Nanobody design against a PRC-barrel domain protein

The target is a PRC-barrel domain-containing protein from Anaerolineales, and the sequence may represent just one domain of it. The binder is a nanobody with three binding loops, CDR1, CDR2 and CDR3.

Target sequence: MFHQLFYRQRPRNENALTMLRDKKLRRGTAVWTADGHDIGHALRLHHRQNDVNPDLKLYGSYLELFSIPFGGATYIPTDFIRDYDPADNKLLLSVTLKDIAKETWNRMPLFIAHRQTTIEPLA

Starting binder: QVQLQESGGGLVQAGGSLRLTCALSERTSSIAFMGWFRQPPGKEREFVASLFLGNGITHYTDSVKGRFTISRDNAENTLYLQMNSLKTEDTAVYYCAAYVDNENDPPNSKLYWGQGTQVTVSS

A model of the two together, with the target as the first chain:
Amino acid sequence: MFHQLFYRQRPRNENALTMLRDKKLRRGTAVWTADGHDIGHALRLHHRQNDVNPDLKLYGSYLELFSIPFGGATYIPTDFIRDYDPADNKLLLSVTLKDIAKETWNRMPLFIAHRQTTIEPLA
Amino acid sequence: QVQLQESGGGLVQAGGSLRLTCALSERTSSIAFMGWFRQPPGKEREFVASLFLGNGITHYTDSVKGRFTISRDNAENTLYLQMNSLKTEDTAVYYCAAYVDNENDPPNSKLYWGQGTQVTVSS
Repeated sequence: MFHQLFYRQRPRNENALTMLRDKKLRRGTAVWTADGHDIGHALRLHHRQNDVNPDLKLYGSYLELFSIPFGGATYIPTDFIRDYDPADNKLLLSVTLKDIAKETWNRMPLFIAHRQTTIEPLA
Repeated sequence: QVQLQESGGGLVQAGGSLRLTCALSERTSSIAFMGWFRQPPGKEREFVASLFLGNGITHYTDSVKGRFTISRDNAENTLYLQMNSLKTEDTAVYYCAAYVDNENDPPNSKLYWGQGTQVTVSS
């Protein structure tokens, strides 16, 4: 198991979270991949609790969306949110549909399943 | 348990119209979105349209934009798909789906499916 030090040494990426809060990301906003796929509807943010297993390769915050191509909830690290355009009502990711499948972000992380998050509702 | 009942399918000539209906068996304010999917003969089930109930945001697959309209009644128990300018490639079993989103306990969220209604478009 990898230790918590790996994740504590990563810079916390607050830029996306600040942008989403300033622009008031709406629940239900369309989520688009870097390769141009509309993959679903934004639902909420999950913020990982500090004492989750430090040996896992986890990010600090995740966007939960319902993903149409995957037929279920998908959990994208906020580090991979590129932009949010309220005028177009689009949330743009920096990852592709293939990247999401490869990272298995279409599966619920255990720390979320075990309710080890702080939930932040969207607007 | 949410139960979905599709109706309104049938045989129609190309250029014609059909209106699909999806009735919910129970009222619940926890439904985040509803949608229509279709399974063409010999192909995988594919997305057609969705409606996010809280804010009315809709999504359509490109092949149906401008021809299909997703909507619901004021009572919130019935979802519609108005299909105009039908083409033979629209032939499929159409499925209604509803996503019950548990905002207080997200891991308990669930997608429900109807049994499907056949739409056949003849030339």

The target's site includes strand residues Gly28, His41, Leu43, Arg44, His46, Glu64, Phe66 and Ile119, loop residues Arg27, Ile68, Met108 and Arg115, and helical Ile112 and Ala113. Numbering is sequential along each chain, not by an antibody scheme. All structures and binding effects here are computed predictions, and experiments might show otherwise.

Each design makes replacements in the baseline, the best binder so far, initially the starting sequence. Replacements come in pairs, so an outcome belongs to both.

1. Problem: True or false: Tyr99 to Phe with Glu103 to Leu, both in CDR3, is predicted to cost the binder some binding. Solution: False; predicted binding is about the same, and the baseline stays. Phe99 keeps the tyrosine's contact with target Phe66 and adds target Leu43. Leu103 gives up a salt bridge to target Arg27 and only grazes it. Either the tyrosine hydroxyl and that bridge matter little here, or gains and losses cancel.

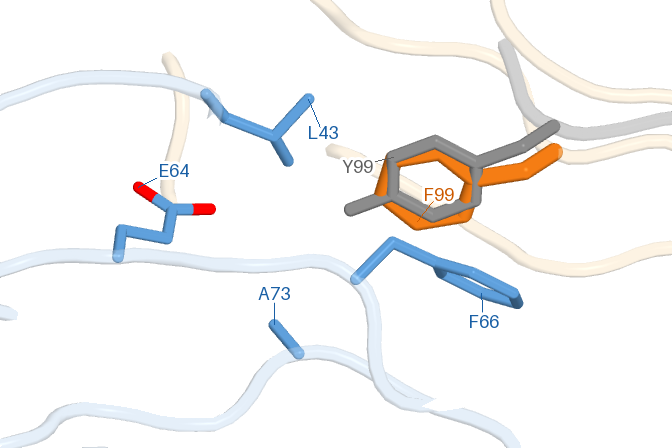
Tyr99 to Phe, with the old side chain gray, the new one orange, and target Leu43, Glu64, Phe66 and Ala73 blue. Throughout, dashed lines are the polar contacts of just the one model drawn; the text counts only contacts that most of the models share.

2. Problem: Is the binder predicted to bind better with Glu103 to Leu and Pro107 to Leu in CDR3? Solution: No, worse. The bridge to target Arg27 again disappears. Leu107 keeps proline's contacts with target Met108 and Arg115 and adds Ala113, but binder Pro106 leaves target His46. Since Leu103 is tolerated in design 1, suspicion falls on losing the proline, whose ring may hold the loop in shape.

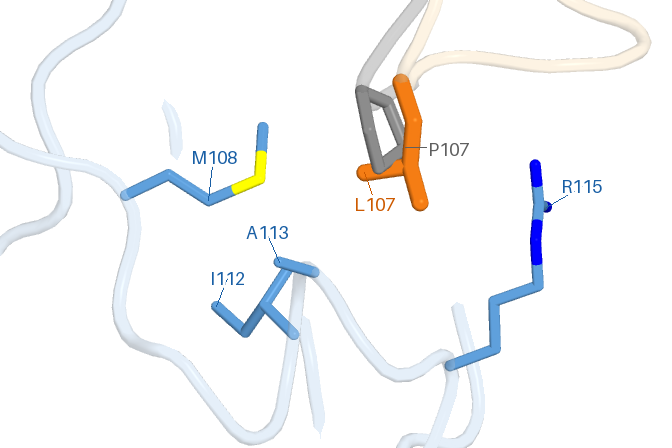
Pro107 to Leu beside target Met108, Ile112, Ala113 and Arg115.

3. Problem: Do Tyr99 to Asn and Asp105 to Pro in CDR3 leave predicted binding intact? Solution: No, they impair it. Small, polar Asn99 loses the packing on target Phe66. Pro105 trades a salt bridge with target Arg115 for a backbone hydrogen bond, and the binder shifts position. Both the aromatic contact and the charge pairing may be missed.

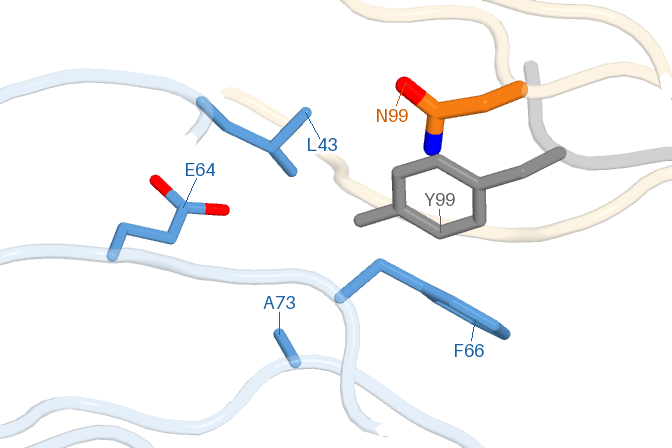
Tyr99 to Asn beside target Leu43, Glu64, Phe66 and Ala73.

4. Problem: Indicate whether Phe52 to Asp in CDR2 with Pro107 to Phe in CDR3 raises, lowers or preserves predicted binding. Solution: It lowers it sharply. No reliable bound arrangement emerges, so new contacts are unknown. Phe52 normally lies against target Arg27, Gly28, His41 and Leu43, a surface that a short, charged aspartate probably cannot cover.

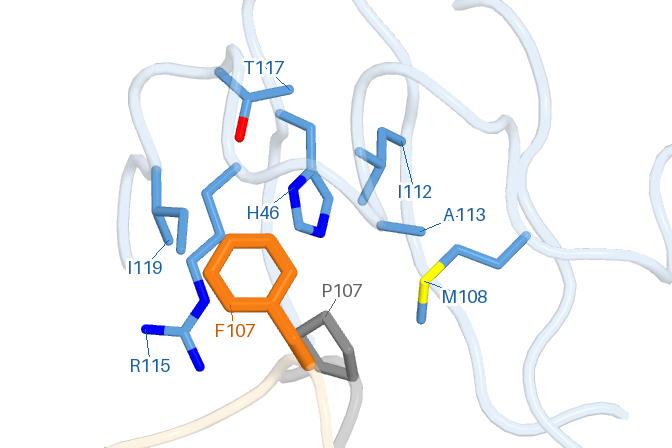
Pro107 to Phe with target residues including Met108, Ile112, Arg115 and Ile119.

5. Problem: True or false: Phe52 to Leu in CDR2 with Asn102 to Ser in CDR3 is expected to cost some binding. Solution: True, predicted binding falls. Of the phenylalanine's target partners, Leu52 retains only Gly28. Serine loses Asn102's marginal contact with target Arg44. The larger change is at binder position 52, suggesting that hydrophobicity without a broad ring is insufficient.

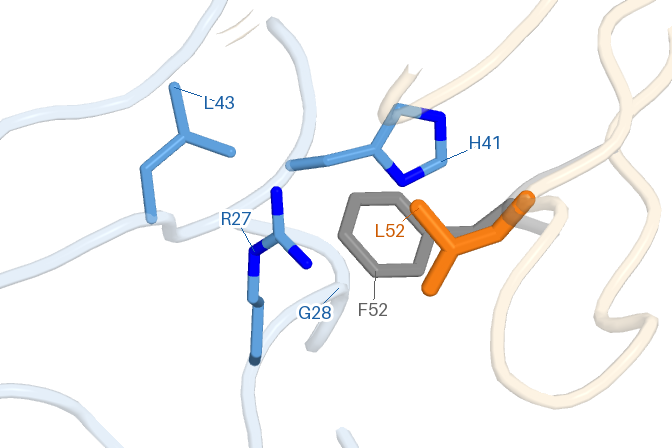
Phe52 to Leu beside target Arg27, Gly28, His41 and Leu43.

6. Problem: Is the binder predicted to bind better with Gly54 to Leu in CDR2 and Asn108 to Asp in CDR3? Solution: Yes, better, and this design becomes the baseline. Gly54 has no lasting contact, whereas Leu54 rests on target Arg27 and Gly28. Asp108, like the asparagine, only brushes target Arg115. Binder Phe52 now lies against target His41, Phe66 and Ile68, and binder Pro107 gains target Ile112. The added packing plausibly helps, as may a negative charge near arginine.

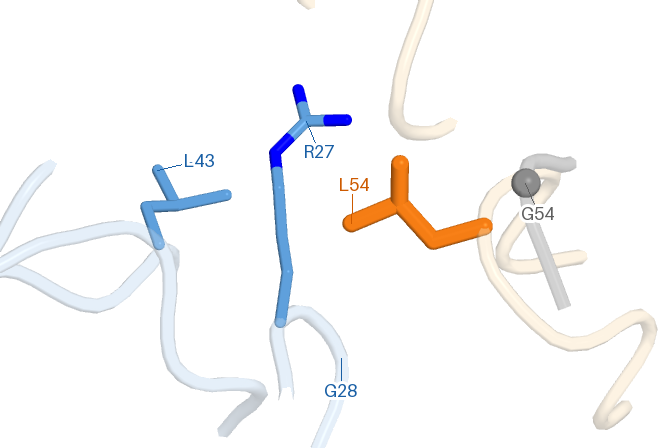
Gly54 to Leu beside target Arg27, Gly28 and Leu43.

7. Problem: Do Phe33 to Tyr in CDR1 and Pro107 to Tyr in CDR3 leave predicted binding intact? Solution: No, they impair it severely. Tyr33 hydrogen-bonds to target His41 and keeps Phe66 but loses Ile68. Tyr107 reaches target Thr117 and Ile119 while leaving Met108 and Ala113. The new hydrogen bonds apparently cannot make up for disturbed nonpolar packing or an altered loop.

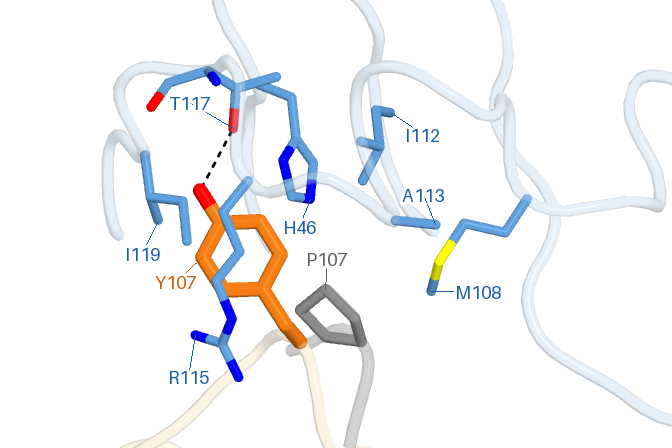
Pro107 to Tyr with target residues including Met108, Ile112, Arg115, Thr117 and Ile119.

8. Problem: Indicate whether Phe52 to His in CDR2 with Tyr99 to Ala in CDR3 raises, lowers or preserves predicted binding. Solution: It lowers it greatly, and the binder finds no dependable placement. Both original rings lean on target Phe66. Histidine is smaller and more polar, and alanine has no ring, so the pair probably strips the cover from this hydrophobic patch.

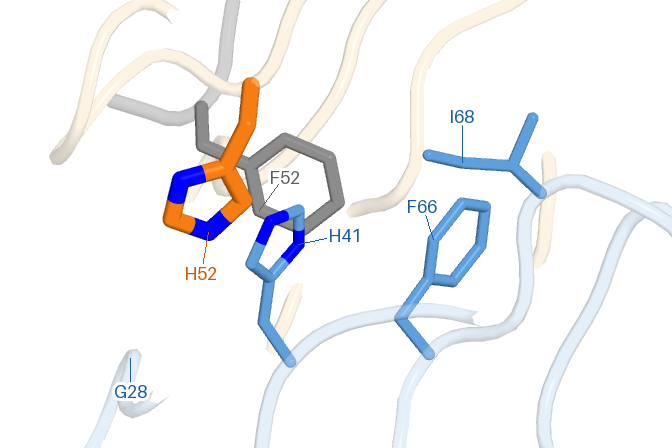
Phe52 to His beside target Gly28, His41, Phe66 and Ile68.

9. Problem: True or false: Phe33 to Val in CDR1 with Phe52 to Leu in CDR2 is predicted to cost some binding. Solution: True, and the loss is large. Val33 keeps target Phe66 but not Ile68. Leu52 touches target Gly28 and His41 but leaves Phe66 and Ile68. These smaller side chains seem unable to fill the space the rings occupy.

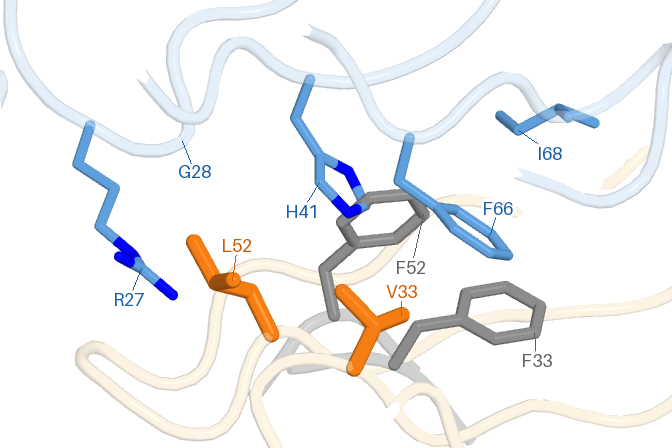
Phe52 to Leu and Phe33 to Val with target Arg27, Gly28, His41, Phe66 and Ile68.

10. Problem: Is the binder predicted to bind better with Asp101 to Tyr and Pro107 to Asp in CDR3? Solution: No, far worse, with no trustworthy complex to inspect. Tyrosine cannot reproduce Asp101's salt bridges to target Arg27 and Arg44. Aspartate brings charge to where Pro107 meets nonpolar target Met108, Ile112 and Ala113. Either mismatch could be responsible.

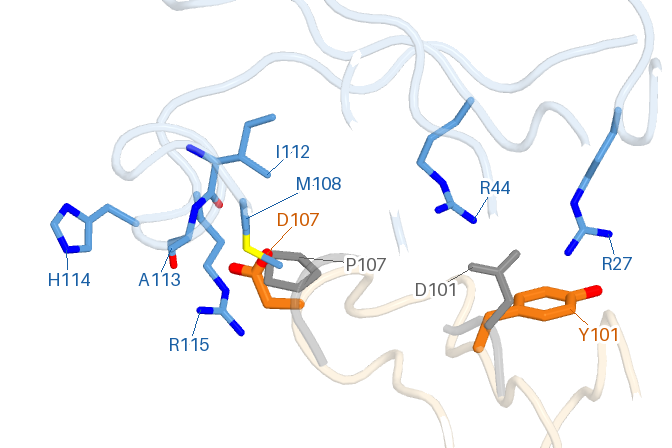
Asp101 to Tyr and Pro107 to Asp, laid onto the baseline pose, with target residues including Arg27, Arg44, Met108 and Arg115.

11. Problem: Do Ser50 to Asp and Leu54 to Phe in CDR2 leave predicted binding intact? Solution: No, they weaken it. Ser50 only skims target Ile68, while Asp50 hydrogen-bonds to target His41. Phe54, however, loses leucine's hold on target Arg27 and Gly28. That lost packing, or the cost of placing a charge in the interface, may outweigh the new bond.

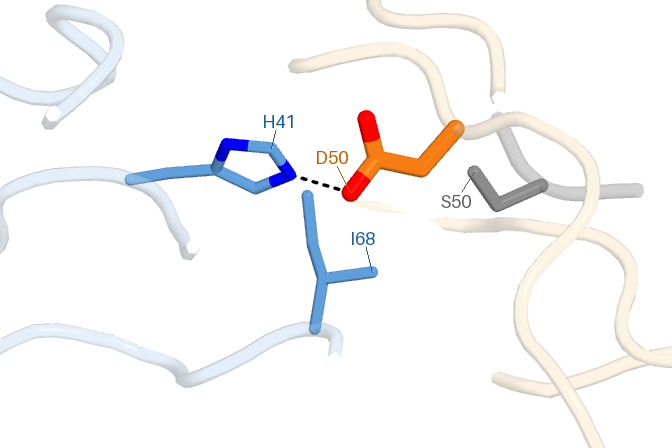
Ser50 to Asp beside target His41 and Ile68.

12. Problem: Indicate whether Leu54 to Asp in CDR2 with Pro107 to Leu in CDR3 raises, lowers or preserves predicted binding. Solution: It lowers it. Asp54 exchanges packing for a salt bridge with target Arg27. Leu107 keeps only Met108 among proline's target partners, and the binder settles differently. An extra charge pair seems poor compensation for the lost fit.

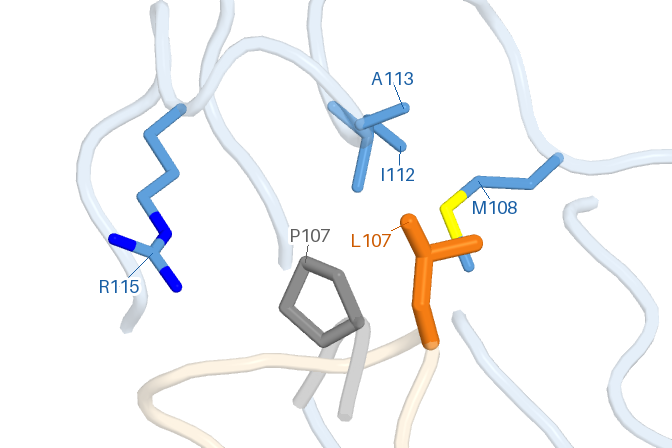
Pro107 to Leu beside target Met108, Ile112, Ala113 and Arg115.

13. Problem: True or false: Asn55 to Val with Ile57 to Val, both in CDR2, is expected to cost some binding. Solution: False; predicted binding improves, and this design becomes the baseline. Asn55's hydrogen bonds to target His41 and the Gly28 backbone give way to Val55 packing on Gly28. Val57 drops isoleucine's contact with target His41. The contacts do not readily explain the gain, though a compact nonpolar group may suit the surface over a glycine.

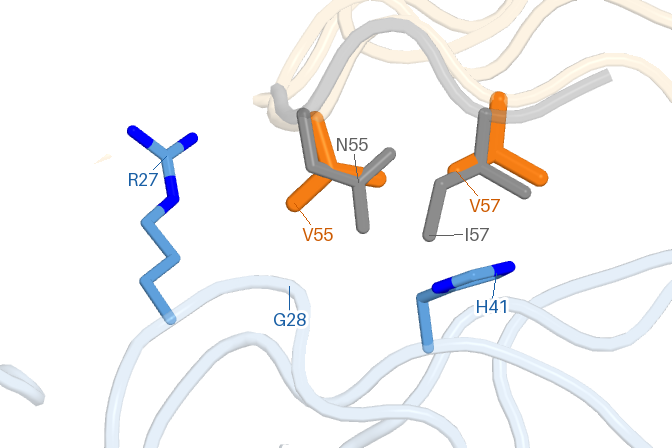
Asn55 to Val and Ile57 to Val beside target Arg27, Gly28 and His41.

14. Problem: Is the binder predicted to bind better with Tyr99 to Met and Leu111 to Ile in CDR3? Solution: No, much worse. Both positions still touch target Phe66, and Met99 adds target Leu43. Elsewhere, binder Phe52 loses target Phe66, binder Phe33 loses target Ile68, and binder Val55 loses target Gly28. Similar chemistry in a different shape appears to unsettle the neighboring packing.

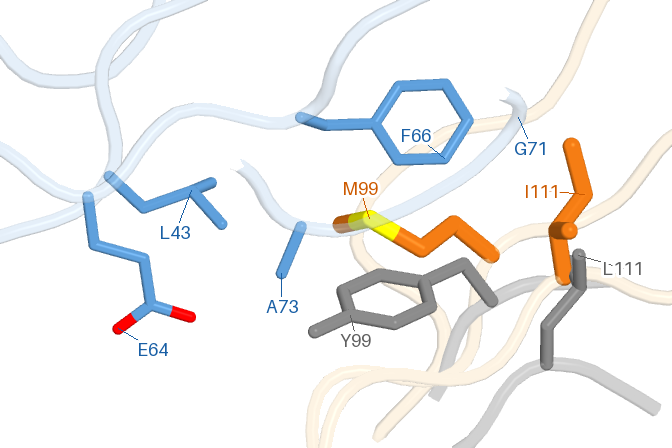
Tyr99 to Met and Leu111 to Ile with target Leu43, Glu64, Phe66, Gly71 and Ala73.

15. Problem: Do Pro107 to Gly and Asn in place of Asp108, both in CDR3, leave predicted binding intact? Solution: No, they impair it greatly. Gly107 loses proline's packing on target Ile112 and Arg115 and scarcely reaches Met108. Asn108 loses the faint contact with target Arg115. Glycine removes surface and probably loosens the loop, and the missing charge may also matter.

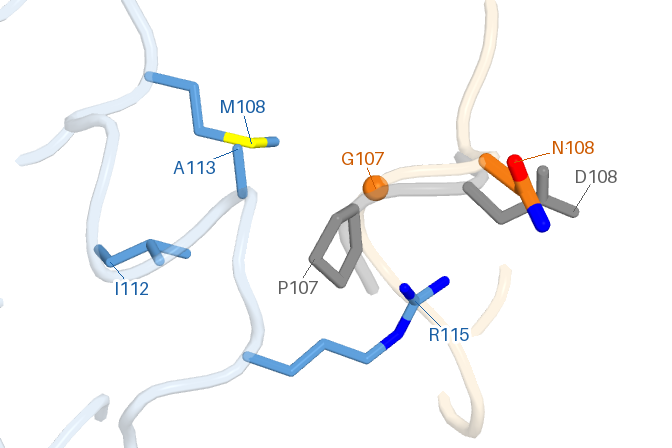
Pro107 to Gly and Asp108 to Asn beside target Met108, Ile112, Ala113 and Arg115.

16. Problem: Indicate whether Pro107 to Phe with Leu111 to Arg in CDR3 raises, lowers or preserves predicted binding. Solution: It lowers it steeply. Phe107 swaps target Met108 for Ile119, much as tyrosine does in design 7. Arg111 abandons target Phe66 and hydrogen-bonds to the target's Gly71 backbone. Disturbing both hydrophobic patches at once is a likely cause.

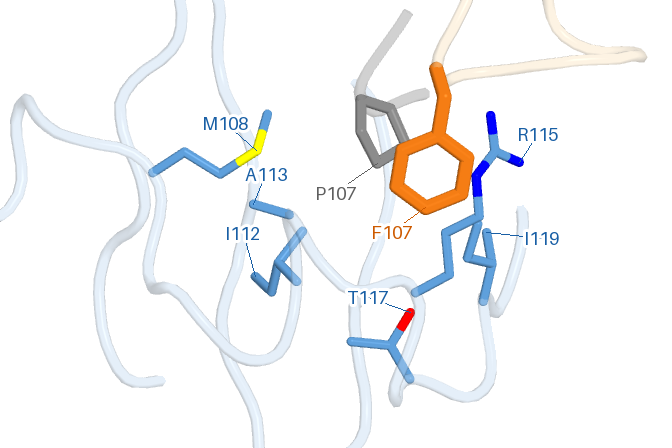
Pro107 to Phe with target residues including Met108, Ile112, Arg115 and Ile119.

17. Problem: True or false: Val55 to Gly in CDR2 with Asp105 to Glu in CDR3 is predicted to cost some binding. Solution: True, by a wide margin. Gly55 loses the contact with target Gly28. Glu105 keeps the salt bridge to target Arg115, and binder Asp108 gains one, but binder Glu103 leaves target Arg27 and binder Phe52 leaves target Phe66. A looser CDR2 or a longer acid may spoil the fit.

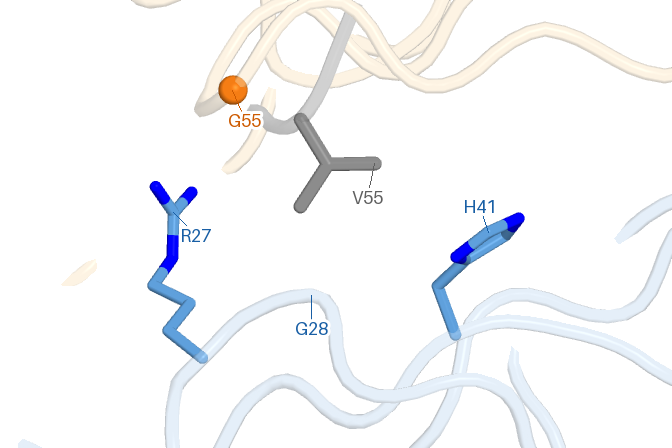
Val55 to Gly beside target Arg27, Gly28 and His41.

18. Problem: Is the binder predicted to bind better with Asp101 to Tyr and Glu103 to Asp in CDR3? Solution: No, far worse. Asp103 preserves the bridge to target Arg27. Tyr101 packs against and hydrogen-bonds to that arginine but forfeits aspartate's bridges to target Arg27 and Arg44, while binder Pro107 leaves target Met108 and Ile112. Together with design 10, this suggests that binder position 101 needs its charge, despite nearby target Glu64.

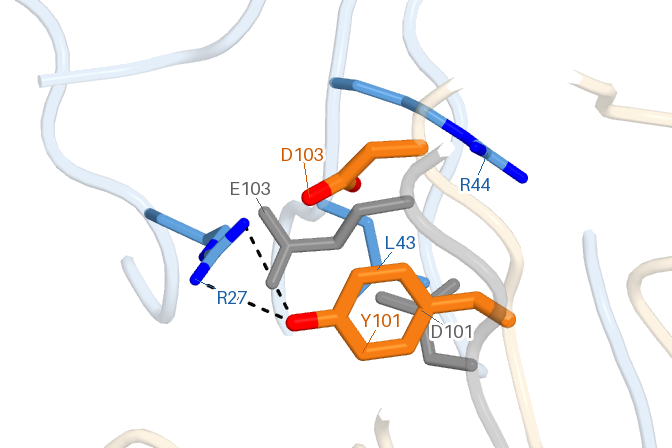
Asp101 to Tyr and Glu103 to Asp beside target Arg27, Leu43 and Arg44.

The best binder overall is design 13, carrying Gly54 to Leu, Asn55 to Val, Ile57 to Val and Asn108 to Asp. Its interface is modelled with confidence, and its predicted binding is far better than that of the starting sequence.

Final binder: QVQLQESGGGLVQAGGSLRLTCALSERTSSIAFMGWFRQPPGKEREFVASLFLLVGVTHYTDSVKGRFTISRDNAENTLYLQMNSLKTEDTAVYYCAAYVDNENDPPDSKLYWGQGTQVTVSS

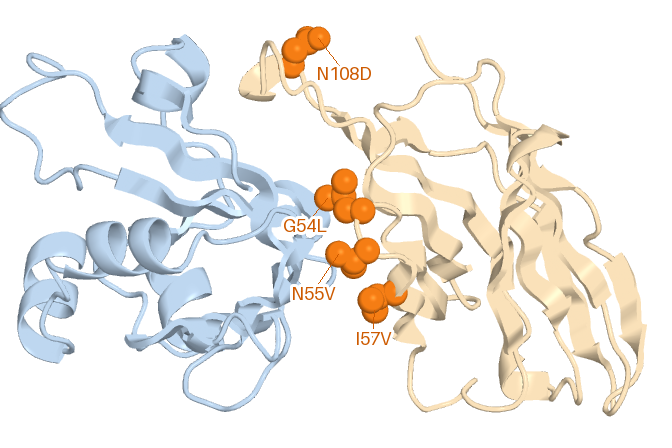
The whole final complex, with the target pale blue, the binder pale orange and side chains that differ from the start as orange spheres.

For this target, the predictions favor a hydrophobic cluster over target Phe66 and Ile68, built from binder Phe33, Phe47, Phe52, Leu111 and an aromatic ring at 99. They favor binder Leu54 and Val55 against target Arg27 and Gly28, and retain binder His59's hydrogen bond to target His41. The target's arginines are best met by acids, with binder Asp101 at Arg27 and Arg44 and binder Asp105 at Arg115; binder Glu103 appears more negotiable. Binder Pro106 covers target His46 and Ile119, and binder Pro107 fits target Met108 and Ile112. Although no replacement is tested alone, the predictions argue against shrinking the aromatic residues, replacing Pro107, removing Asp101's charge, or giving up close packing for an extra polar bond.